Editing a minibinder against a PurT/PurK-like preATP-grasp domain

The target is a PurT/PurK-like preATP-grasp domain-containing protein from Bacteroidota.

Target sequence: MEQLVTSDFKLGIIAGGQLGKMLVLAASNWDVKTYILDADEHCPASTCCAGFVKGNQLNYDDVIRFGSLVDMITFEIENVNIEALKKLKSSGKKNLS

Starting binder sequence: EEEEEEEEESEEDRRENIEVLVEIWQKLKKILRKNKFSKNAEEIVRKLSKEVGKILKKSKVASPEIYRIAPILLQEVAAYLKDRFASQ

Computed backbone of the complex, before any changes:
């Protein structure tokens, strides 16, 4: 009998452009749930992610709220609220850049 | 209080596999951006494949799943490059 793996792991991707979509699609073959933070709810990655969060990556509260929803964060873009990222990291969140 | 019907893989092993996938993706992103004016998609794909191989070899977590998924990501990038050059 093939082993069944239930994935509870949530990968957060800040910005959902075409490169973000590529990561979403690759991770879907592994049953990793991907969440996207983007101001544009029609961004490329929004069509295939497990969860979309509308927000502004330069807004402290938006980034904190997003980080609280996921287990790990990575970034398609570099222009992200730095103080929010520092706060999430100090609270134990893994931020990958 | 975890159910016993799942495989024995630890959450840390799963996290490390995801970190390797993200590391690969970050490297591909950087290479694509540095080569955005190249007209040779095959050379870019070969360079990407070489860098992916390096990351996989140095990874201390060599899960079979990452070896299955990394080529899928490379295929997505290759399709993106082919489409980009066709629109030129």
């Amino acid at each position: 009998m093939e082993q069944l793996v239930t994935s509870d792991f949530k990968l957060g991707i800040i910005a959902g452009g075409q490169l973000g979509k590529m990561l979403v699609l690759a991770a879907s073959n592994w049953d990793v749930k991907t969440y996207i933070l983007d101001a544009d709810e029609h961004c490329p990655a929004s069509t295939c992610c497990a969860g979309f969060v509308k927000g502004n990556q330069l807004n402290y509260d938006d980034v904190i709220r997003f980080g609280s929803l996921v287990d790990m964060i990575t970034f398609e873009i570099e222009n992200v609220n730095i103080e929010a990222l520092k706060k999430l990291k100090s609270s134990g969140k893994k931020n990958l850049s | 209080e975890e159910e016993e019907e799942e495989e024995e893989e630890s959450e840390e092993d799963r996290r490390e596999n995801i970190e390797v996938l993200v590391e690969i993706w970050q490297k591909l992103k950087k290479i694509l951006r540095k080569n955005k004016f190249s007209k040779n998609a095959e050379e870019i794909v070969r360079k990407l494949s070489k860098e992916v191989g390096k990351i996989l070899k140095k990874s201390k977590v060599a899960s079979p799943e990452i070896y299955r998924i990394a080529p899928i990501l490379l295929q997505e990038v290759a399709a993106y490059l082919k489409d980009r050059f066709a629109s030129q």

All structures and effects described here come from computation, not from experiment.

1. The predicted change in binding for V22A is a decrease. Val22, in the binder's first helix, rests against the target's Leu11, Thr74 and Leu96, whereas alanine reaches only Leu96. Removing two methyl groups probably leaves a largely nonpolar site underfilled. The starting design remains the running best.

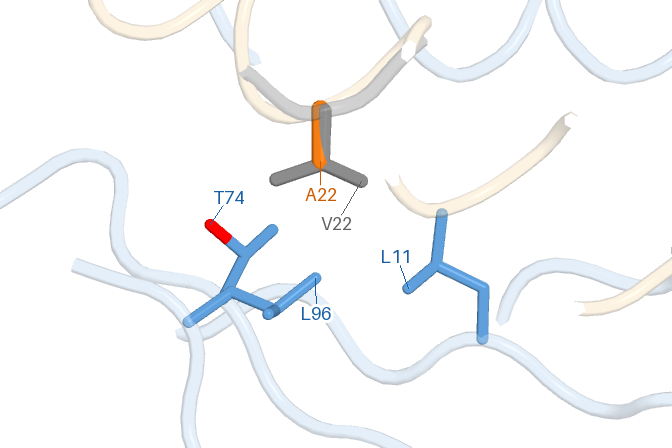
V22A is shown with target Leu11, Thr74 and Leu96, with the old side chain gray, the new one orange and the target's residues blue. Dashes in these pictures mark polar contacts in a single prediction; some don't hold up in repeat predictions, and the text doesn't count them.

2. Following E7G and I72L, the complex is predicted to be about equally stable. Glycine gives up the contact between the binder's loop residue Glu7 and target Val5. In the third helix, leucine only grazes target Asn29, as isoleucine did. Both positions appear peripheral, and neither edit is kept.

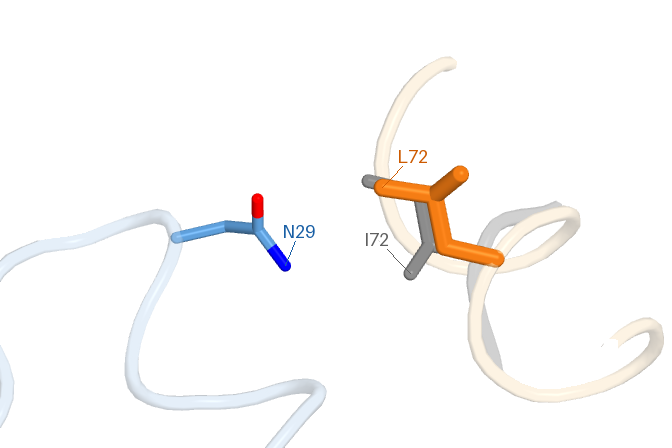
I72L is shown beside target Asn29.

3. When you put I66L into the binder, predicted affinity for the target rises. Both side chains lie against target Trp30 from the third helix, so the contacts alone do not explain the gain. Leucine branches farther from the backbone and may suit the helix or the indole ring better. This variant becomes the running best.

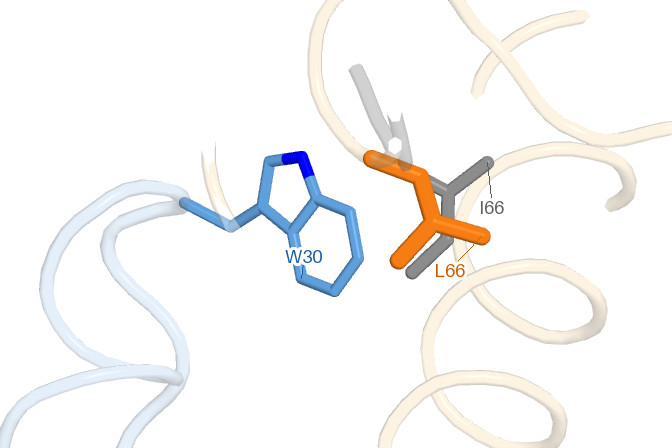
I66L is shown beside target Trp30.

4. For L32H with I69Y, the computed change in binding is a large decrease. Histidine, like leucine, only brushes target Leu19. Tyr69 keeps isoleucine's contacts with target Asn29 and Trp30 but loses Ala26, and binder Ile18 parts from Trp30. The bulky ring may fit poorly against the target's helix, although the histidine could share responsibility. The variant is set aside.

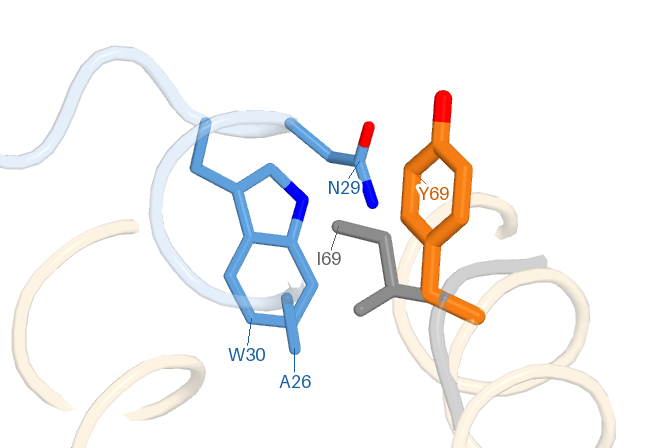
I69Y is shown with target Ala26, Asn29 and Trp30.

5. With S63T and E76A in place, the modelled complex is about as stable as the running best. The binder's loop residue 63 loses a marginal contact with target Trp30. In the third helix, Ala76 still meets target Met22, suggesting that this contact does not need glutamate's charge. Neither edit is carried forward.

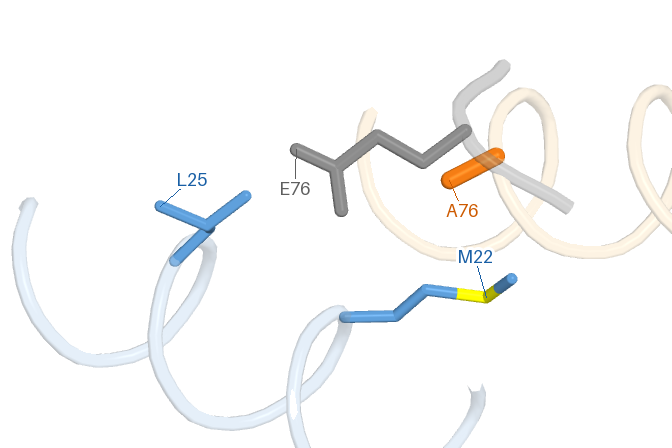
E76A is shown with target Met22 and Leu25.

6. Putting E76P into the binder lowers predicted affinity. Proline still touches target Met22, and binder Leu28 now does too, but binder Glu65 loses target Trp30 and binder Ile69 loses target Ala26. Proline cannot donate a backbone hydrogen bond, so it plausibly distorts the third helix in a way that alanine does not. The edit is dropped.

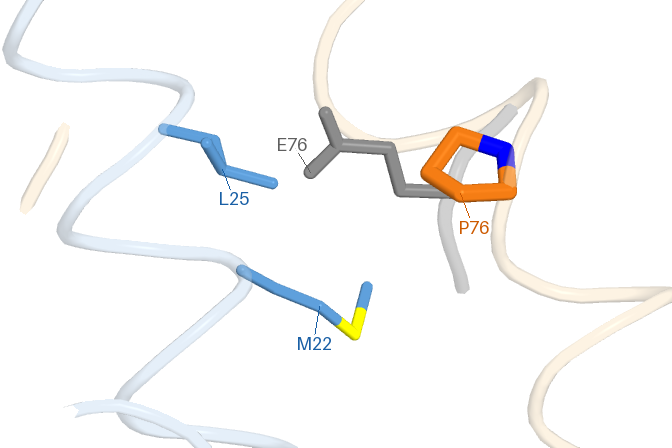
E76P is shown with target Met22 and Leu25.

7. The predicted change in binding for I69A is essentially none. Alanine keeps target Trp30 but no longer reaches Ala26 or Asn29. Binder Ile72, about one helical turn away, takes over the Ala26 contact and may compensate for the smaller side chain. The running best retains Ile69.

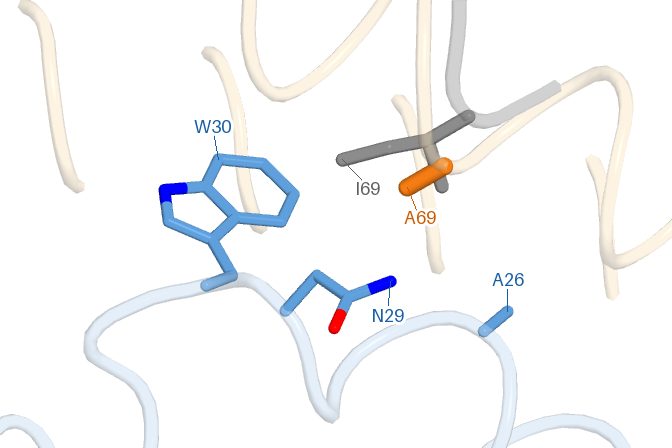
I69A is shown with target Ala26, Asn29 and Trp30.

8. Following E4K, L32N, S63N and L66I, the complex is predicted to be much less stable. Binder position 4 stays clear of the target, Asn32 skims target Leu19, and Asn63 loses serine's light touch on target Trp30. Ile66 still meets Trp30 but undoes the earlier favorable edit. Elsewhere, binder Ile18 gains target Leu11, while binder Glu19 loses target Leu96 and binder Arg33 loses its hydrogen bond to the backbone of target Glu76. The reversal probably contributes, but the four effects cannot be separated, and none of the edits is kept.

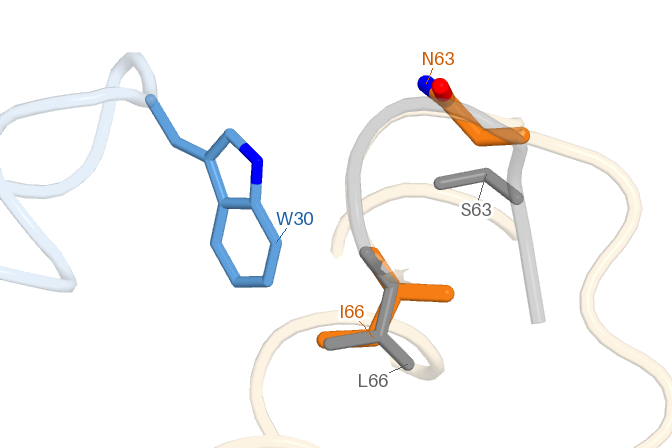
L66I and S63N are shown beside target Trp30.

9. When E7S, R68E, I72L and Y80H enter the binder together, predicted affinity falls. Ser7 loses target Val5, Glu68 loses arginine's faint contact with target Asn29, and Leu72 stays at the fringe. In the third helix, Tyr80 spans target Gln18 and Met22, whereas the smaller histidine meets only Met22. Since edits at 7 and 72 were tolerated earlier, Y80H and R68E are the likelier causes. The running best stands.

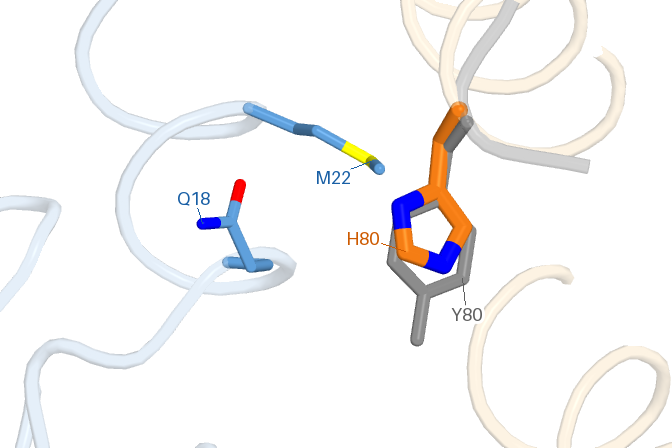
Y80H is shown with target Gln18 and Met22.

10. For W25I, the predicted change in binding is a large decrease. From the binder's first helix, Trp25 lies against target Leu19, Leu23, Thr74, Phe75 and Glu76, and hydrogen-bonds to the Leu19 backbone. Isoleucine retains only Leu23, and neighboring contacts rearrange. Although hydrophobic, it has neither the broad ring nor the NH donor that this site appears to need. Trp25 stays.

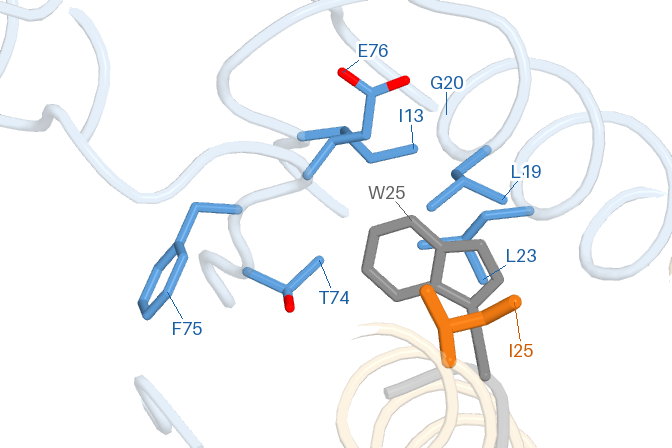
W25I is shown with target residues including Leu19, Leu23, Thr74, Phe75 and Glu76.

11. After L32M, the complex is computed to be about equally stable. At this first-helix position, the longer methionine makes fuller contact with target Leu19 than leucine does. However, binder Glu19 loses its salt bridge to target Lys94, and binder Tyr80 loses target Gln18. Gain and losses may cancel, and the edit is not adopted.

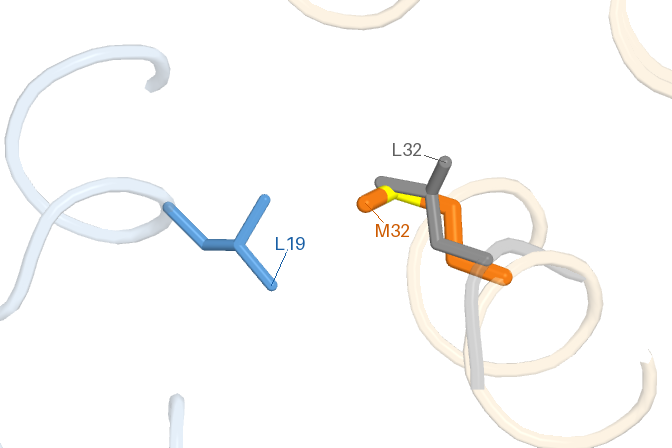
L32M is shown beside target Leu19.

12. Put N17Y, I69L, L73Y and Y80D into the binder, and predicted affinity falls sharply. No reliable binding arrangement emerges, so the new contacts are unknown. In the running best, Asn17 and Ile69 touch target Trp30, Leu73 meets target Met22 and Ala26, and Tyr80 also covers Met22. Two new rings could crowd this surface while aspartate brings charge to a nonpolar patch, but no single cause can be assigned. The variant is discarded.

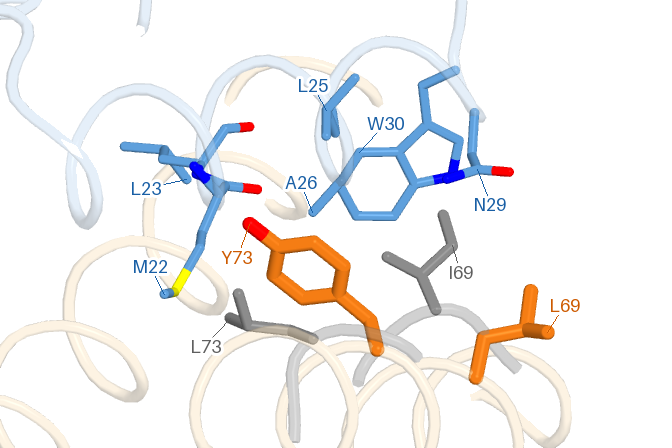
L73Y and I69L, laid onto the earlier design's pose, are shown with target residues including Met22, Ala26, Asn29 and Trp30.

13. The computed change in binding for E19A with E65K is an increase. In the first helix, Ala19 gives up glutamate's salt bridge to target Lys94 and its contact with Leu96, and only grazes Met72. In the third, Lys65 keeps target Trp30 and adds both packing against Asn29 and a hydrogen bond to its backbone. Binder Arg14, Ile18 and Val22 gain target Trp30, Ala27 and Leu23 respectively, while binder Leu73 loses target Ala26. The first helix may be seating more closely, though neither edit can be credited alone. Both enter the running best.

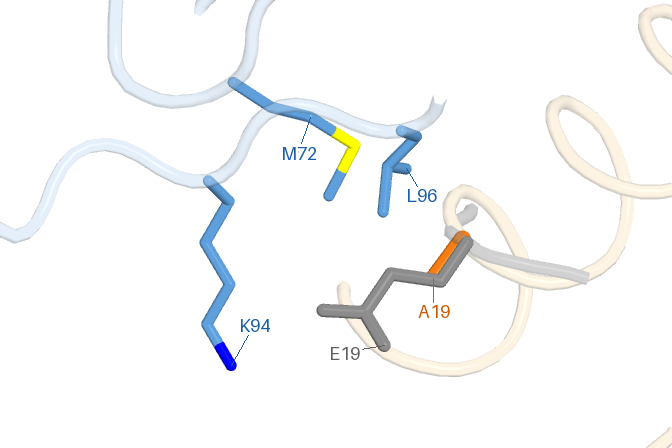
E19A is shown with target Met72, Lys94 and Leu96.

14. Following E76P in this new background, the complex is predicted to be far less stable. Proline again keeps target Met22, but the packing just gained by binder Arg14, Ile18 and Val22 disappears. A distortion in the third helix seems to affect how the first one sits. The edit is rejected.

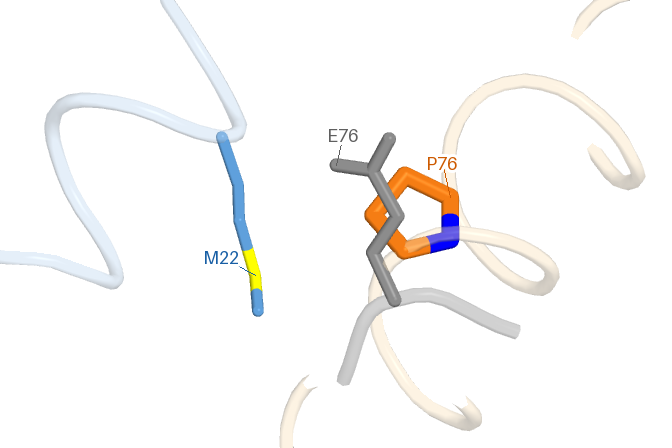
E76P is shown beside target Met22.

15. When you introduce R14S, A19M, V22G and E76M, predicted affinity drops steeply. The variant has no dependable modelled position on the target. Serine removes an arginine that hydrogen-bonds to the backbones of target Thr6 and Trp30. Glycine removes the side chain lying against target Leu11, Leu23 and Thr74, where even alanine was unfavorable. These losses are plausible causes, while the effects of the two methionines, near target Met72 and Met22, are unknown. Nothing is carried forward.

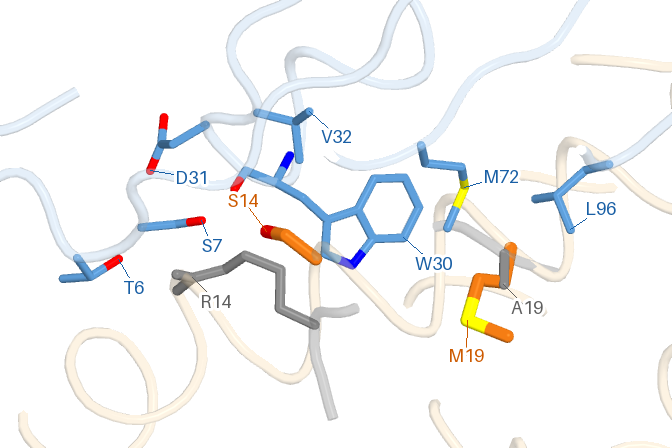
R14S and A19M, laid onto the earlier design's pose, are shown with target residues including Thr6, Ser7, Trp30 and Met72.

16. For I69A in the current running best, the predicted change in binding is a decrease. Alanine again retains only target Trp30, and binder Ile72 and Leu73 cover target Ala26. This time, however, binder Arg14 loses its hydrogen bond to the Trp30 backbone, and binder Ile18 and Val22 lose target Ala27 and Leu23. An edit that was neutral before may now cost more because the closer fit depends on Ile69, which is retained.

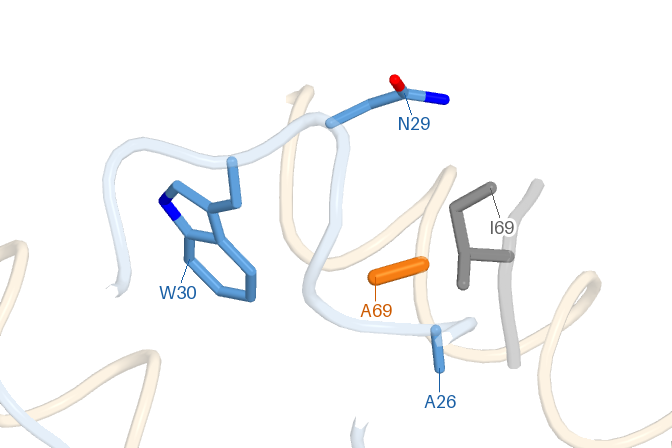
I69A is shown with target Ala26, Asn29 and Trp30.

17. With I18V, the modelled complex is less stable. Ile18, in the binder's first helix, sits among target Phe9, Ala27, Trp30 and Val32. Valine, one carbon smaller, holds only Phe9 and Trp30, and binder Arg14 loses its hydrogen bond to the Trp30 backbone. The hydrophobic cluster seems looser, and the running best is unchanged.

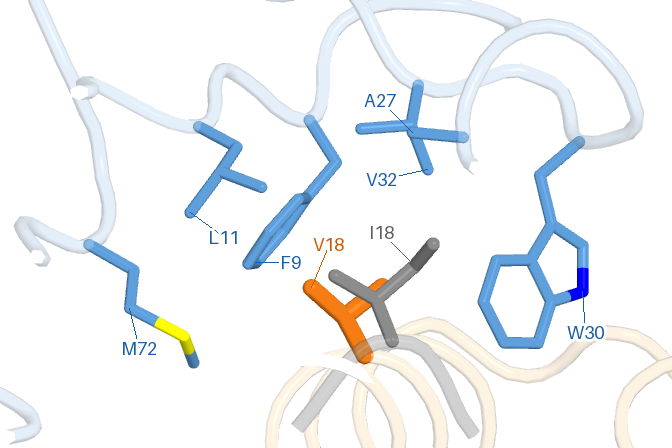
I18V is shown with target residues including Phe9, Ala27, Trp30 and Val32.

18. When I18V, I55V, I72Q and F85I go into the binder together, predicted affinity rises. Val18 still lacks target Ala27 but now holds Val32 as well as Phe9 and Trp30. Binder Arg14 keeps its bond to the Trp30 backbone, while binder Trp25 loses target Thr74. Position 55 in the second helix and positions 72 and 85 in the third make no lasting target contact before or after. Since I18V alone was unfavorable, these three may act indirectly through the binder's own packing, but the contacts do not show how. All four edits join the running best.

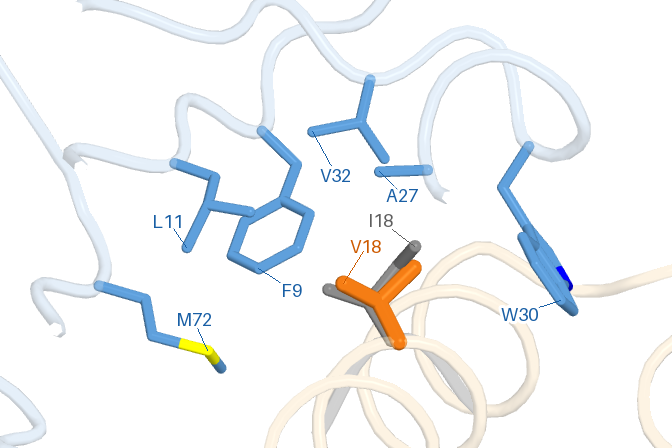
I18V is shown with target residues including Phe9, Ala27, Trp30 and Val32.

19. The predicted change in binding for E11S, R14I, A19N and L73E is a large decrease. No trustworthy arrangement of the complex is found. Ser11 removes a negative charge near target Asp8, which might be expected to help, and Asn19 replaces an alanine at the edge of the interface. However, Ile14 cannot make arginine's hydrogen bonds to target Ser7 and the Trp30 backbone, and Glu73 would put a charge against target Met22. Either could be costly, though neither is isolated. The variant is not kept.

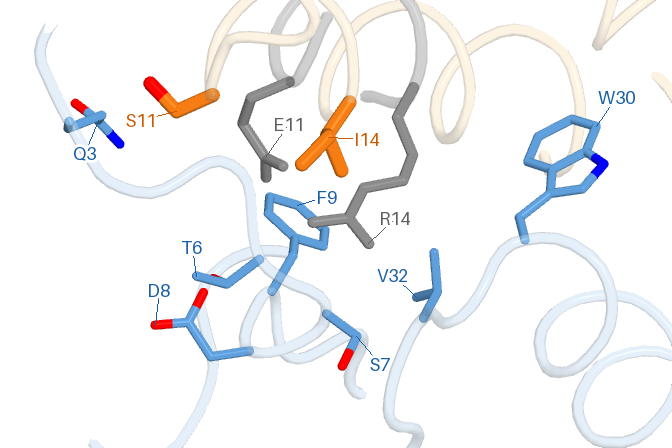
R14I and E11S are shown with target residues including Ser7, Asp8, Phe9 and Trp30.

The overall best is variant 18, which carries I18V, E19A, I55V, E65K, I66L, I72Q and F85I. It is predicted to bind far better than the starting design, and its interface is modelled with confidence.

Final binder sequence: EEEEEEEEESEEDRRENVAVLVEIWQKLKKILRKNKFSKNAEEIVRKLSKEVGKVLKKSKVASPKLYRIAPQLLQEVAAYLKDRIASQ

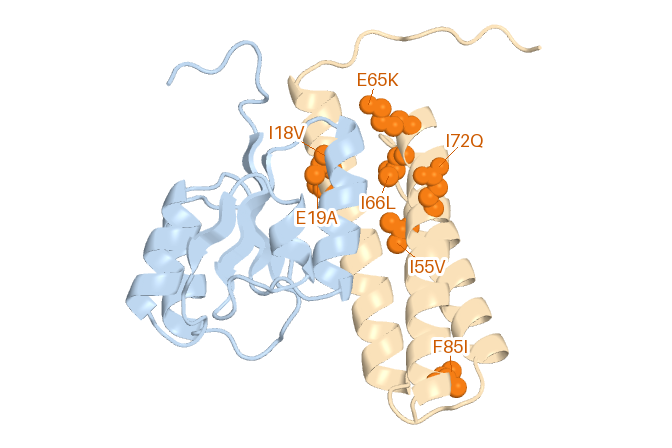
The final complex is shown with the target pale blue, the binder pale orange and the side chains that differ from the start as orange spheres.

The predictions favor a binder that lays two intact helices across the target's largely hydrophobic surface. On the first helix, they favor tryptophan at 25, for its broad packing and its hydrogen bond to the backbone of target Leu19, and valine over alanine at 22, against target Leu11 and Thr74. Position 18 suits a branched hydrophobic residue among target Phe9, Trp30 and Val32, with valine favored only alongside its companion edits. Binder Arg14, Gln26 and Lys29 supply hydrogen bonds, although none was edited alone.

On the third helix, the predictions favor leucine over isoleucine at 66 and retaining isoleucine at 69, both against target Trp30. Lysine at 65 reaches the backbone of target Asn29 and is favored together with alanine at 19, so the salt bridge to target Lys94 appears dispensable. Binder Leu73 and Tyr80 provide nonpolar cover for target Met22.

The clearest changes to avoid are shrinking binder residues 22 or 25 and placing proline at 76. Variants with tyrosine at 69, charge at 73 or 80, or no arginine at 14 are also strongly disfavored, but each carries other edits, so those warnings are less certain.